The target is a DUF2190 family protein from Alphaproteobacteria, or possibly one domain of it: MAATHFSGPVQAGTKKDADQTGAANIGSVLLTQTLTLTQNGTTAVTAAFVLPANSQIVGFNVDTVTAWNSGTSDTLTIGTAAAGSQYVGGVSVATAARAAISYTAAELLAMSNIGVNTTVDVTVTPVGTAATAGTTIVTIEYIQAAQ

The starting binder is an antibody Fv: VH: DVQLQESGPSLVKPSQTLSLTCSVTGDSISNDFWSWIRKFPGNRLEYMGYVQSEEKIYYNPSLKSRISITRDTSKNQYYLDLNSVTTEDTATYYCANRLLNYWGQGTLVTVSA VL: DIVLTQSPATLSVTPGNSVSLSCRASQSVTYLLHWYQQKSHESPRLLIKYIHQRESGIPSRFSGSGSGTDFTLSINSVETEDFGMYFCQQAKEEPVTFGGGTKLEIK

This is the structural model for those sequences.
Amino acid sequence: MAATHFSGPVQAGTKKDADQTGAANIGSVLLTQTLTLTQNGTTAVTAAFVLPANSQIVGFNVDTVTAWNSGTSDTLTIGTAAAGSQYVGGVSVATAARAAISYTAAELLAMSNIGVNTTVDVTVTPVGTAATAGTTIVTIEYIQAAQ
Amino acid sequence: DVQLQESGPSLVKPSQTLSLTCSVTGDSISNDFWSWIRKFPGNRLEYMGYVQSEEKIYYNPSLKSRISITRDTSKNQYYLDLNSVTTEDTATYYCANRLLNYWGQGTLVTVSA
Amino acid sequence: DIVLTQSPATLSVTPGNSVSLSCRASQSVTYLLHWYQQKSHESPRLLIKYIHQRESGIPSRFSGSGSGTDFTLSINSVETEDFGMYFCQQAKEEPVTFGGGTKLEIK
Repeated sequence: MAATHFSGPVQAGTKKDADQTGAANIGSVLLTQTLTLTQNGTTAVTAAFVLPANSQIVGFNVDTVTAWNSGTSDTLTIGTAAAGSQYVGGVSVATAARAAISYTAAELLAMSNIGVNTTVDVTVTPVGTAATAGTTIVTIEYIQAAQ
Repeated sequence: DVQLQESGPSLVKPSQTLSLTCSVTGDSISNDFWSWIRKFPGNRLEYMGYVQSEEKIYYNPSLKSRISITRDTSKNQYYLDLNSVTTEDTATYYCANRLLNYWGQGTLVTVSA
Repeated sequence: DIVLTQSPATLSVTPGNSVSLSCRASQSVTYLLHWYQQKSHESPRLLIKYIHQRESGIPSRFSGSGSGTDFTLSINSVETEDFGMYFCQQAKEEPVTFGGGTKLEIK
């Protein structure tokens, strides 16, 4: 199956320059990206979404297909660097399920505009005996402003 | 949902082996790691160790060669054996799952002559 | 082992008032800090996981905050059912360790 690739920002709707200082109706595109993280024994696993600067994050889905089986814990965070938690501050991937995610006010503020940071880092941190299983799929939903 | 129940003797003499059983219902013990925790008089909690369905086992170094945690998947039970007990092993013993969000009711074990 | 030091050891409060319970770790536990409640004759109950996140069924008057080594459990408008022991727990390193507890009691 062929794929369509976008090499830059996608615009939707009409961009009106006539009210560049007023309350403009600016079209935006809602986009998604998906990452898969697979256990690496005792080693933390990090993968990143790459987003345009000033993207707005709408949310994440964290779907564990195969439960991670480190002895003490297997915990997923999402932030501005590996093992960071600015967007999602810890969810268990020890159960094969969609994780329930609720965001703090600080996380929502960080998600509202990523600023100059163009990566969104997803990390699973194991604690305990080496994992021999674990697969989690993370989907980001985000908006990039028309510019 | 998942329920855990400890069973075993409430009184053990010094130098004997303390043996407890945890019975699990609502899930197969093959699907998770299962822990033992104890609470001493004075409210100090100590994590003792865990066992997994694939024989992944952890023992707190403070208990080292005295502790054994085993399981029996056909009975959906797992077990604690603590050898050579002293009065300092008097505590309430809990079984729990890996994430420590499901706990048994606890069983008080007194070690005295 | 990571030592968790809870303070105060005992906290007396009149129902309706708010309280804060402290937990300090001997080294960073990152986000792997959880809070438990234990009432008389009951097993521990998970309240807050990953510093901030209330477990399902936990009232909104409970909240957690902190980072790294210093953590706080806050109870807004304490109710009579809230009296008992409160423990913090770290899962950053094996062995998993617990704080010494704070007893919340009626003033």

HC and LC mark the antibody's heavy and light chains, each numbered sequentially, and residues without either label belong to the target. Nothing here has been made or assayed; all structures and binding effects are predictions.

The site consists mostly of loops and strands rich in glycine, serine and threonine. HC Arg98 hydrogen bonds to the backbone of Trp68 and Ser70 and forms a salt bridge with Asp74, while other HC residues reach Thr129 and Ala130. The LC covers Thr75, Thr77, Gly90 and Val91.

The first trial is HC Gln52Asn, shortening a CDR-H2 side chain that grazes Asn69. The swap is predicted to be tolerated without gain, so the starting design stays. Asparagine makes no lasting contact, suggesting that the original touch matters little.

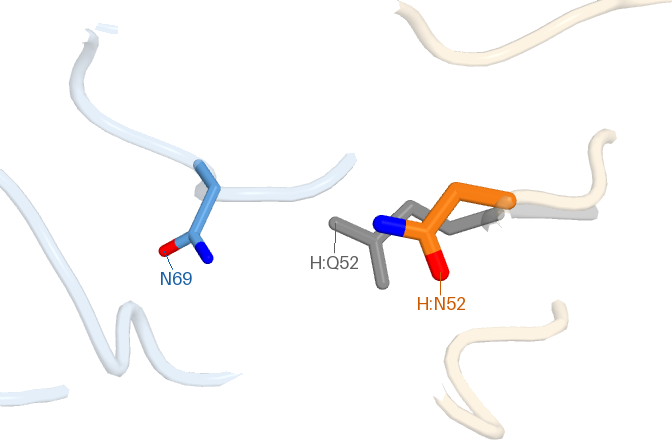
HC Gln52Asn near Asn69, with the old side chain gray, the new one orange and target residues blue. Throughout, dashed lines are the polar contacts of just the one model drawn; the text goes by what most predictions agree on, which may be fewer bonds.

The next trial pairs LC Tyr31Thr with LC Val96Phe. The CDR-L1 tyrosine lies against Thr75, Thr77 and Gly90, and the CDR-L3 valine brushes Thr72. The calculation strongly disfavors the pair. No reliable binding arrangement emerges, so contacts cannot explain the result or single out either swap.

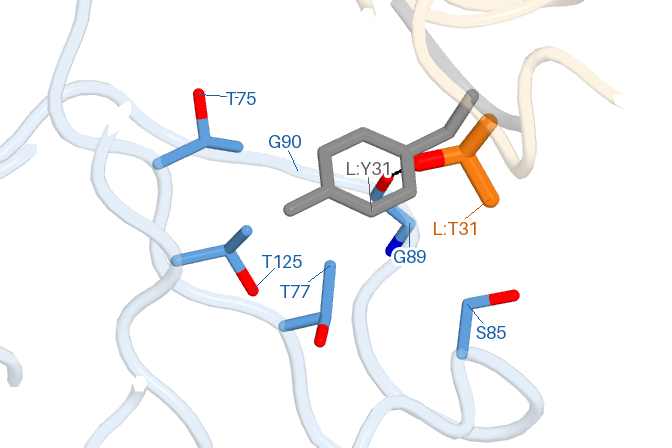
LC Tyr31Thr beside Thr75, Thr77 and Gly90.

LC Tyr50Ala removes a CDR-L2 ring that rests on Thr75, Gly90 and Val91. This is predicted to be damaging. Alanine only skims Gly90, and its methyl group is probably too small to cover the patch.

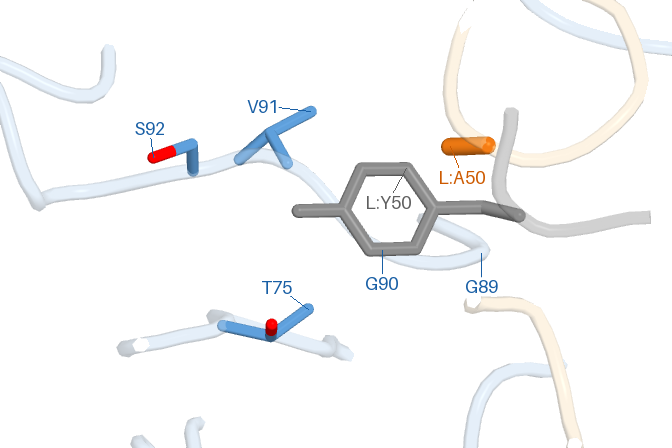
LC Tyr50Ala beside Thr75, Gly90 and Val91.

LC Val96Ala trims the valine that lightly touches Thr72. The swap is disfavored by the calculation. Alanine has no stable contact with the target, though so faint a loss is a thin explanation; valine may also support the antibody's own loops.

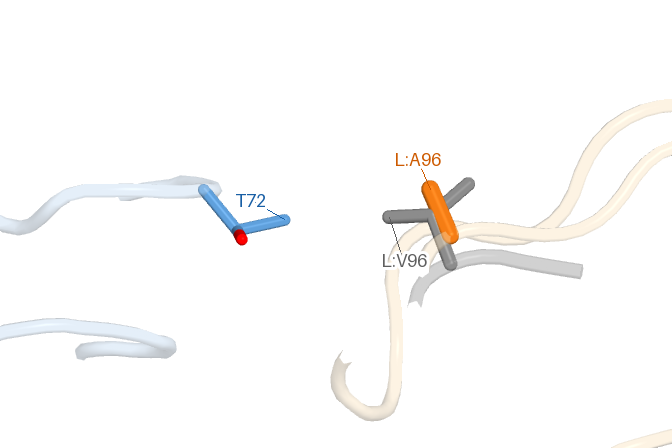
LC Val96Ala near Thr72.

In CDR-H3, HC Leu99Met replaces a leucine that just reaches Ser92. The predicted effect is neutral, and the starting design remains the best design so far. Methionine sits more fully against Ser92, but extra nonpolar contact with this small polar residue seems to offer little.

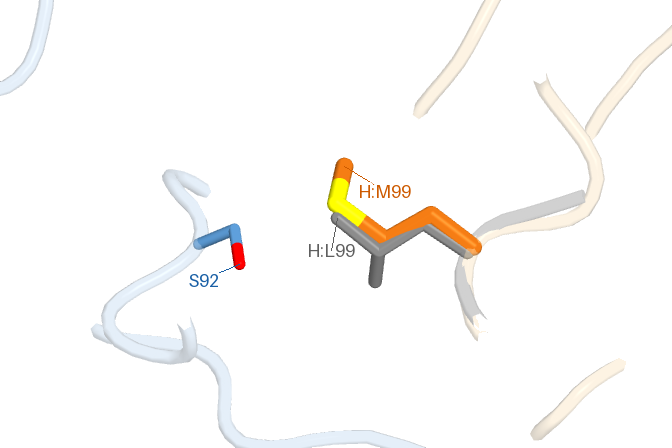
HC Leu99Met near Ser92.

HC Tyr50Arg changes a CDR-H2 tyrosine that lies on Gly71 and Thr129 and hydrogen bonds to the Thr129 backbone. It is predicted to be severely damaging. The antibody can no longer be placed reliably on the target. A flexible, charged chain may be a poor substitute for a flat ring here.

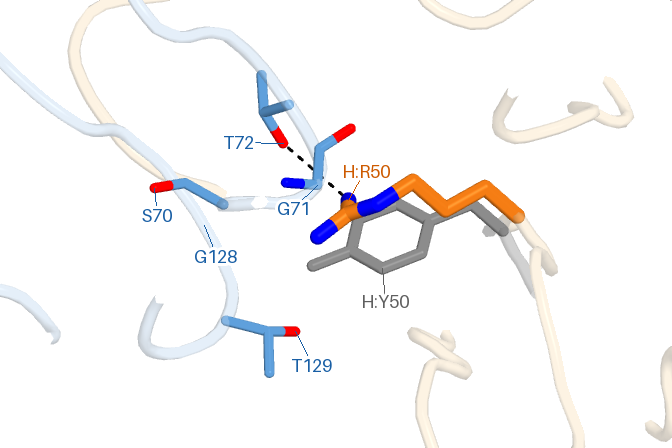
HC Tyr50Arg beside Gly71, Thr72 and Thr129.

LC Ala91Phe enlarges a CDR-L3 residue in faint contact with Thr72, Ser73 and Val127. The calculation favors the swap, making this the best design so far. The ring settles against Ser73, probably filling space that alanine leaves open, and LC Phe91 is carried forward.

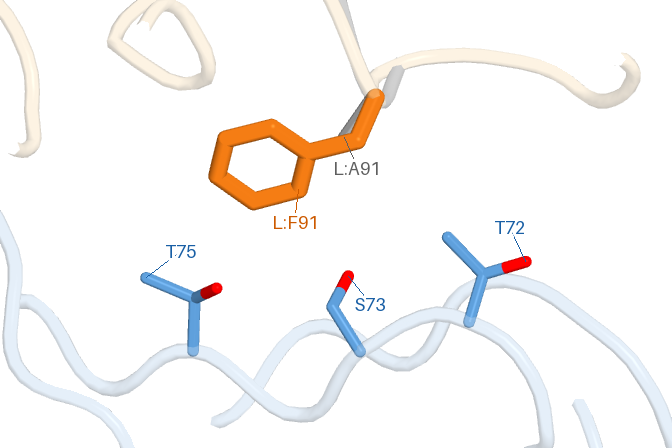
LC Ala91Phe beside Thr72, Ser73 and Thr75.

LC Val96Ile adds a carbon to the valine at the edge of Thr72. It is predicted to be tolerated, with no advantage, and is not kept. Isoleucine presses on Thr72 and LC Glu94 gains contact with Gly128, but HC Tyr50 lets go of Thr129 and HC Arg98 loses a backbone hydrogen bond to Ala94. These changes may cancel.

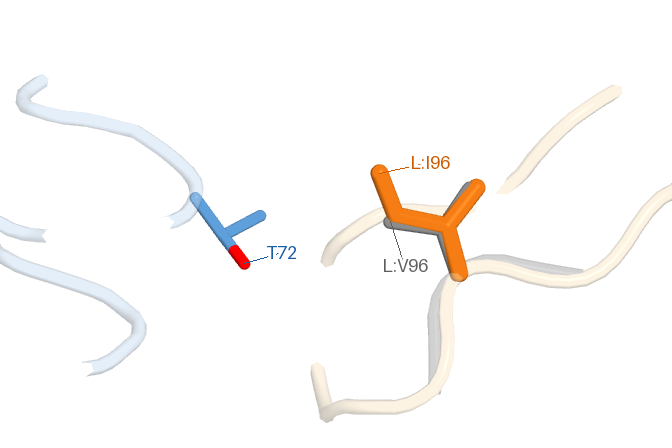
LC Val96Ile near Thr72.

HC Tyr50Met and LC Tyr50Thr are tried together. The HC ring engages Gly71 and Thr129; the LC ring covers Thr75, Gly90 and Val91 and now also bonds to the Ser92 backbone. The pair is strongly disfavored. Methionine contacts Gly71 and Thr72 but misses Thr129, while threonine holds only Gly90, with a backbone hydrogen bond. Reduced coverage is a likely cause, though each swap's share is unknown.

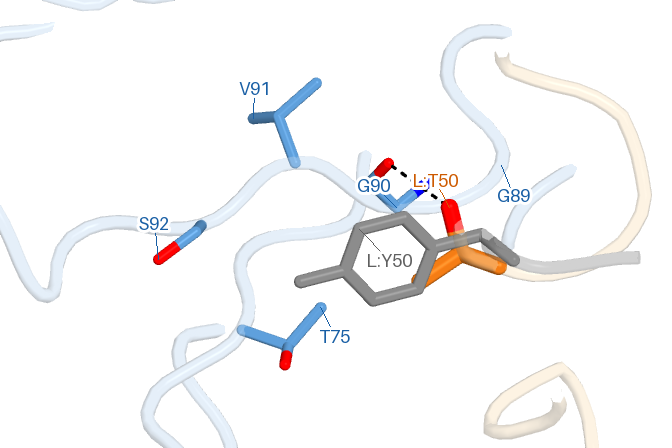
LC Tyr50Thr beside Thr75, Gly90, Val91 and Ser92.

Another trial combines LC Phe91Tyr and LC Glu94Phe in CDR-L3. The original phenylalanine rests on Ser73, and the glutamate touches and hydrogen bonds to Thr72. The predicted damage is large, and no dependable complex results. Burying a new hydroxyl or losing the glutamate's bond could be responsible, but there are no contacts to check.

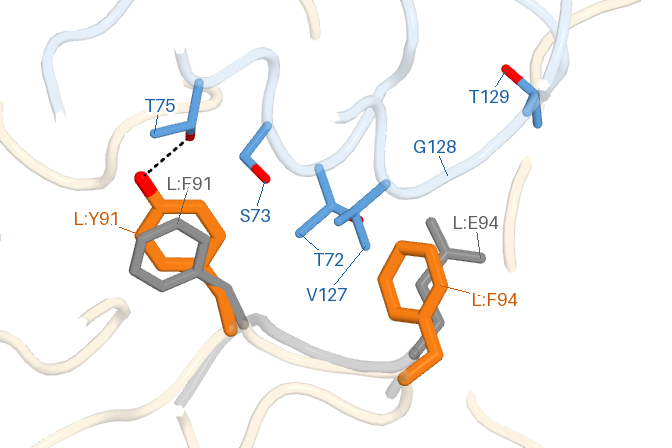
LC Phe91Tyr and LC Glu94Phe around Thr72, Ser73 and Gly128.

HC Phe33Asn puts a small amide in place of a CDR-H1 ring lying against Asn69 and Gly71. The calculation is indifferent, so phenylalanine stays. Asparagine hydrogen bonds to the backbone of Ser70 and Gly71, perhaps offsetting the missing ring and losses elsewhere, including a bond from HC Lys56 to Thr129.

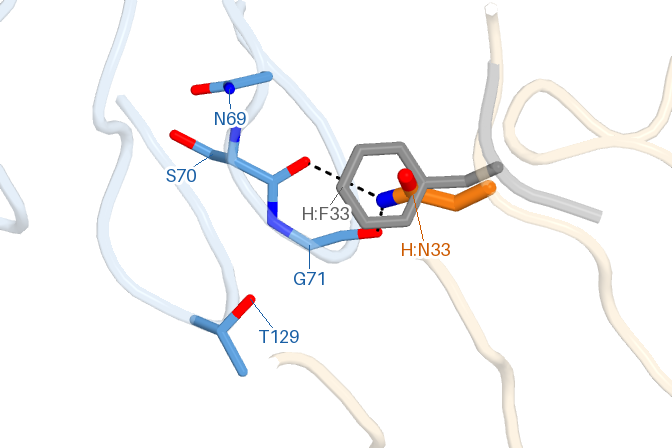
HC Phe33Asn beside Asn69, Ser70 and Gly71.

HC Phe33Arg replaces the same ring on Asn69 and Gly71 with a long cation. This swap is heavily disfavored. Arginine bonds to the backbone of Asn69 and Ser70 and touches Gly71, yet HC Arg98 loses its contact with Thr72, among other shifts. Since asparagine is tolerated, length or positive charge near HC Arg98 is a likelier problem than polarity.

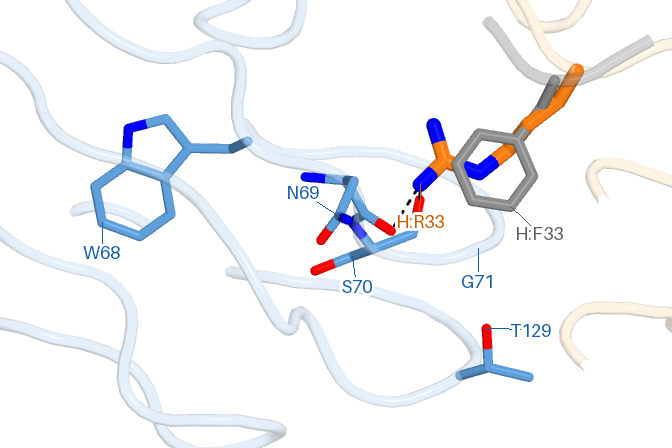
HC Phe33Arg beside Trp68, Asn69, Ser70 and Gly71.

HC Leu99Glu introduces an acid where leucine now grazes Ser92, Ala94 and Thr95. It is predicted to be advantageous and joins LC Phe91 in the best design so far. Glutamate hydrogen bonds to Ser92, while HC Arg98 gains contact with Ser73 and gives up its bond to Ala94. Given methionine's neutral result, Ser92 appears to prefer a hydrogen bond acceptor to nonpolar bulk.

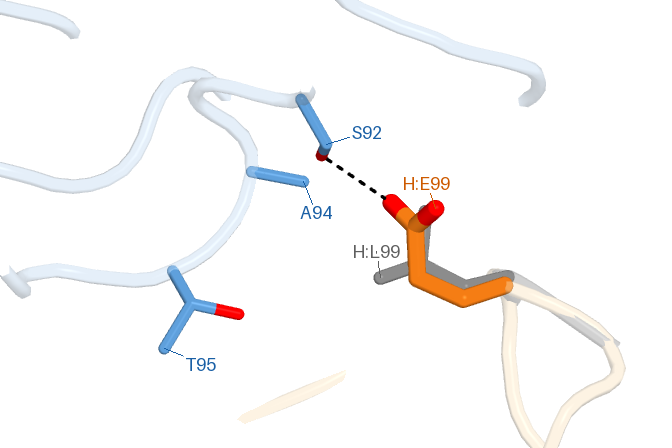
HC Leu99Glu beside Ser92, Ala94 and Thr95.

HC Tyr50Leu comes with HC Lys56Tyr, both in CDR-H2. The original tyrosine covers Gly71 and Thr129, and the lysine bonds to Thr129 and the backbone of Asn69 and Ala130. The calculation disfavors the combination. Leucine retains only Gly71, and the new tyrosine touches and bonds to Thr132. That contact apparently cannot replace the links that the old residues make between target loops.

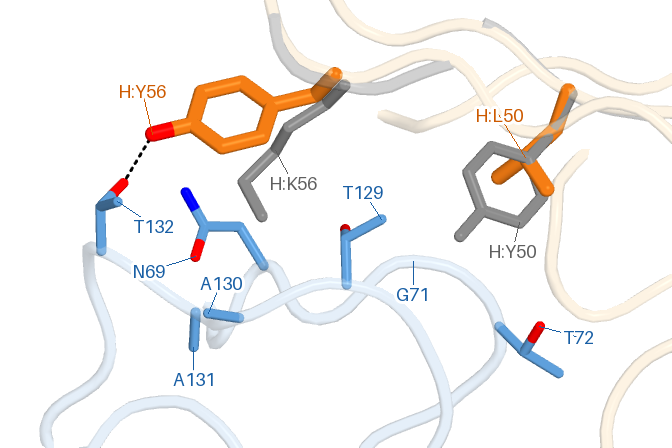
HC Tyr50Leu and HC Lys56Tyr around Asn69, Gly71, Thr129 and Thr132.

HC Phe33Ile and LC Tyr31Ile each exchange a ring for a branched chain. The phenylalanine contacts Asn69 and Gly71, and the tyrosine spans Thr75, Thr77 and Gly90. Together the swaps are favored, and both enter the best design so far. HC Ile33 keeps Gly71 and LC Ile31 keeps Thr77, while LC Glu94 gains Gly128 and HC Lys56 loses its bond to Thr129. These contacts do not readily explain the gain, and neither swap can be credited alone.

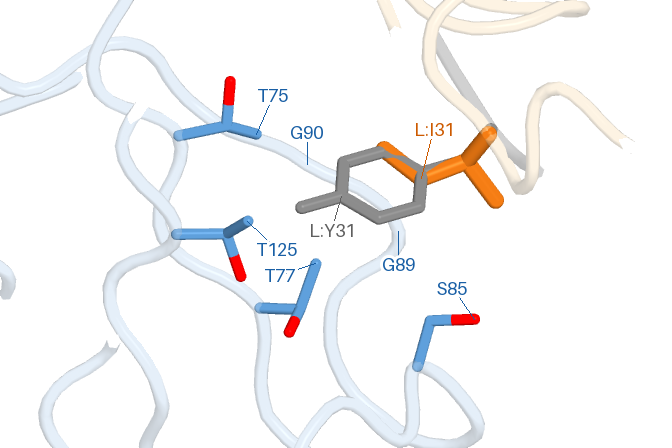
LC Tyr31Ile beside Thr75, Thr77 and Gly90.

HC Tyr50Thr and LC Tyr50Asp substitute small polar residues for the HC ring on Gly71 and Thr129 and the LC ring on Thr75, Gly90 and Val91. The pair is predicted to be highly damaging, with no trustworthy binding arrangement. Losing the tyrosines' broad surfaces and backbone hydrogen bonds is a plausible reason, consistent with earlier trials.

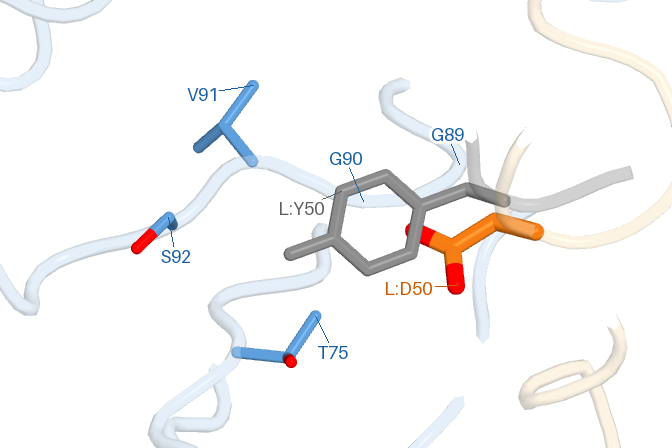
LC Tyr50Asp beside Thr75, Gly90, Val91 and Ser92.

LC Glu93Pro alters a CDR-L3 residue with no persistent target contact. The swap is disfavored and is not kept. Proline makes no lasting contact either, but its surroundings shift: LC Lys92 meets Thr125 and Val127, HC Tyr50 meets Thr72, and LC Glu94 leaves Gly128. Proline's restricted backbone may reshape the loop unfavorably despite the added contacts.

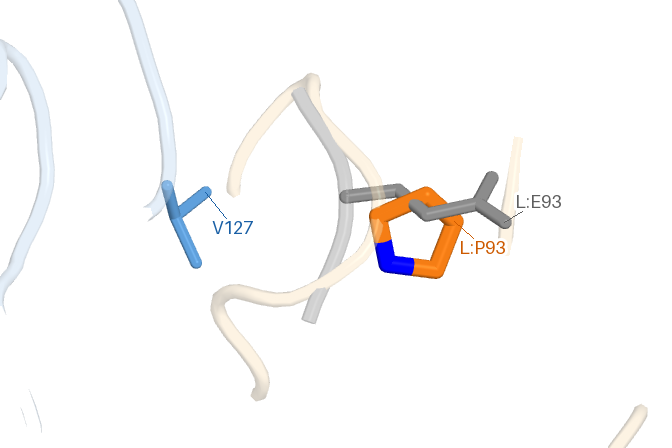
LC Glu93Pro near Val127.

The best design overall carries HC Phe33Ile, HC Leu99Glu, LC Tyr31Ile and LC Ala91Phe, and the calculation strongly favors it over the start: VH: DVQLQESGPSLVKPSQTLSLTCSVTGDSISNDIWSWIRKFPGNRLEYMGYVQSEEKIYYNPSLKSRISITRDTSKNQYYLDLNSVTTEDTATYYCANRELNYWGQGTLVTVSA VL: DIVLTQSPATLSVTPGNSVSLSCRASQSVTILLHWYQQKSHESPRLLIKYIHQRESGIPSRFSGSGSGTDFTLSINSVETEDFGMYFCQQFKEEPVTFGGGTKLEIK

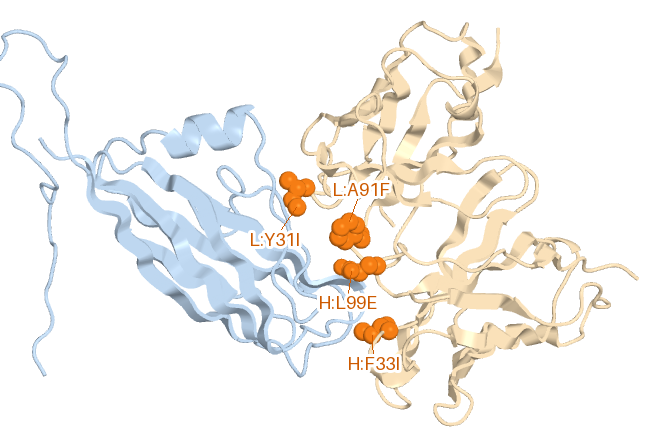
The final complex, with the target pale blue, the binder pale orange and side chains that differ from the start as orange spheres.

Against this target, the predictions favor rings laid over small residues, along with polar groups that reach exposed backbone and hydroxyls. Tyrosine is preferred at HC 50, over Gly71 and Thr129, and at LC 50, over Thr75, Gly90 and Val91: every trial that replaces either is disfavored. HC Arg98, HC Lys56 and LC Glu94 supply much of the modelled polar network, although the arginine is never varied and the others change only in pairs.

The clearest predicted gains come from phenylalanine at LC 91, against Ser73, and glutamate at HC 99, bonded to Ser92. Isoleucines at HC 33 and LC 31 are favored as a pair, and LC 96 suits valine or isoleucine. The predictions argue against arginine at HC 33 or HC 50, alanine at LC 50 or LC 96, and proline at LC 93. They also suggest judging each new contact by what the rest of the interface gives up for it.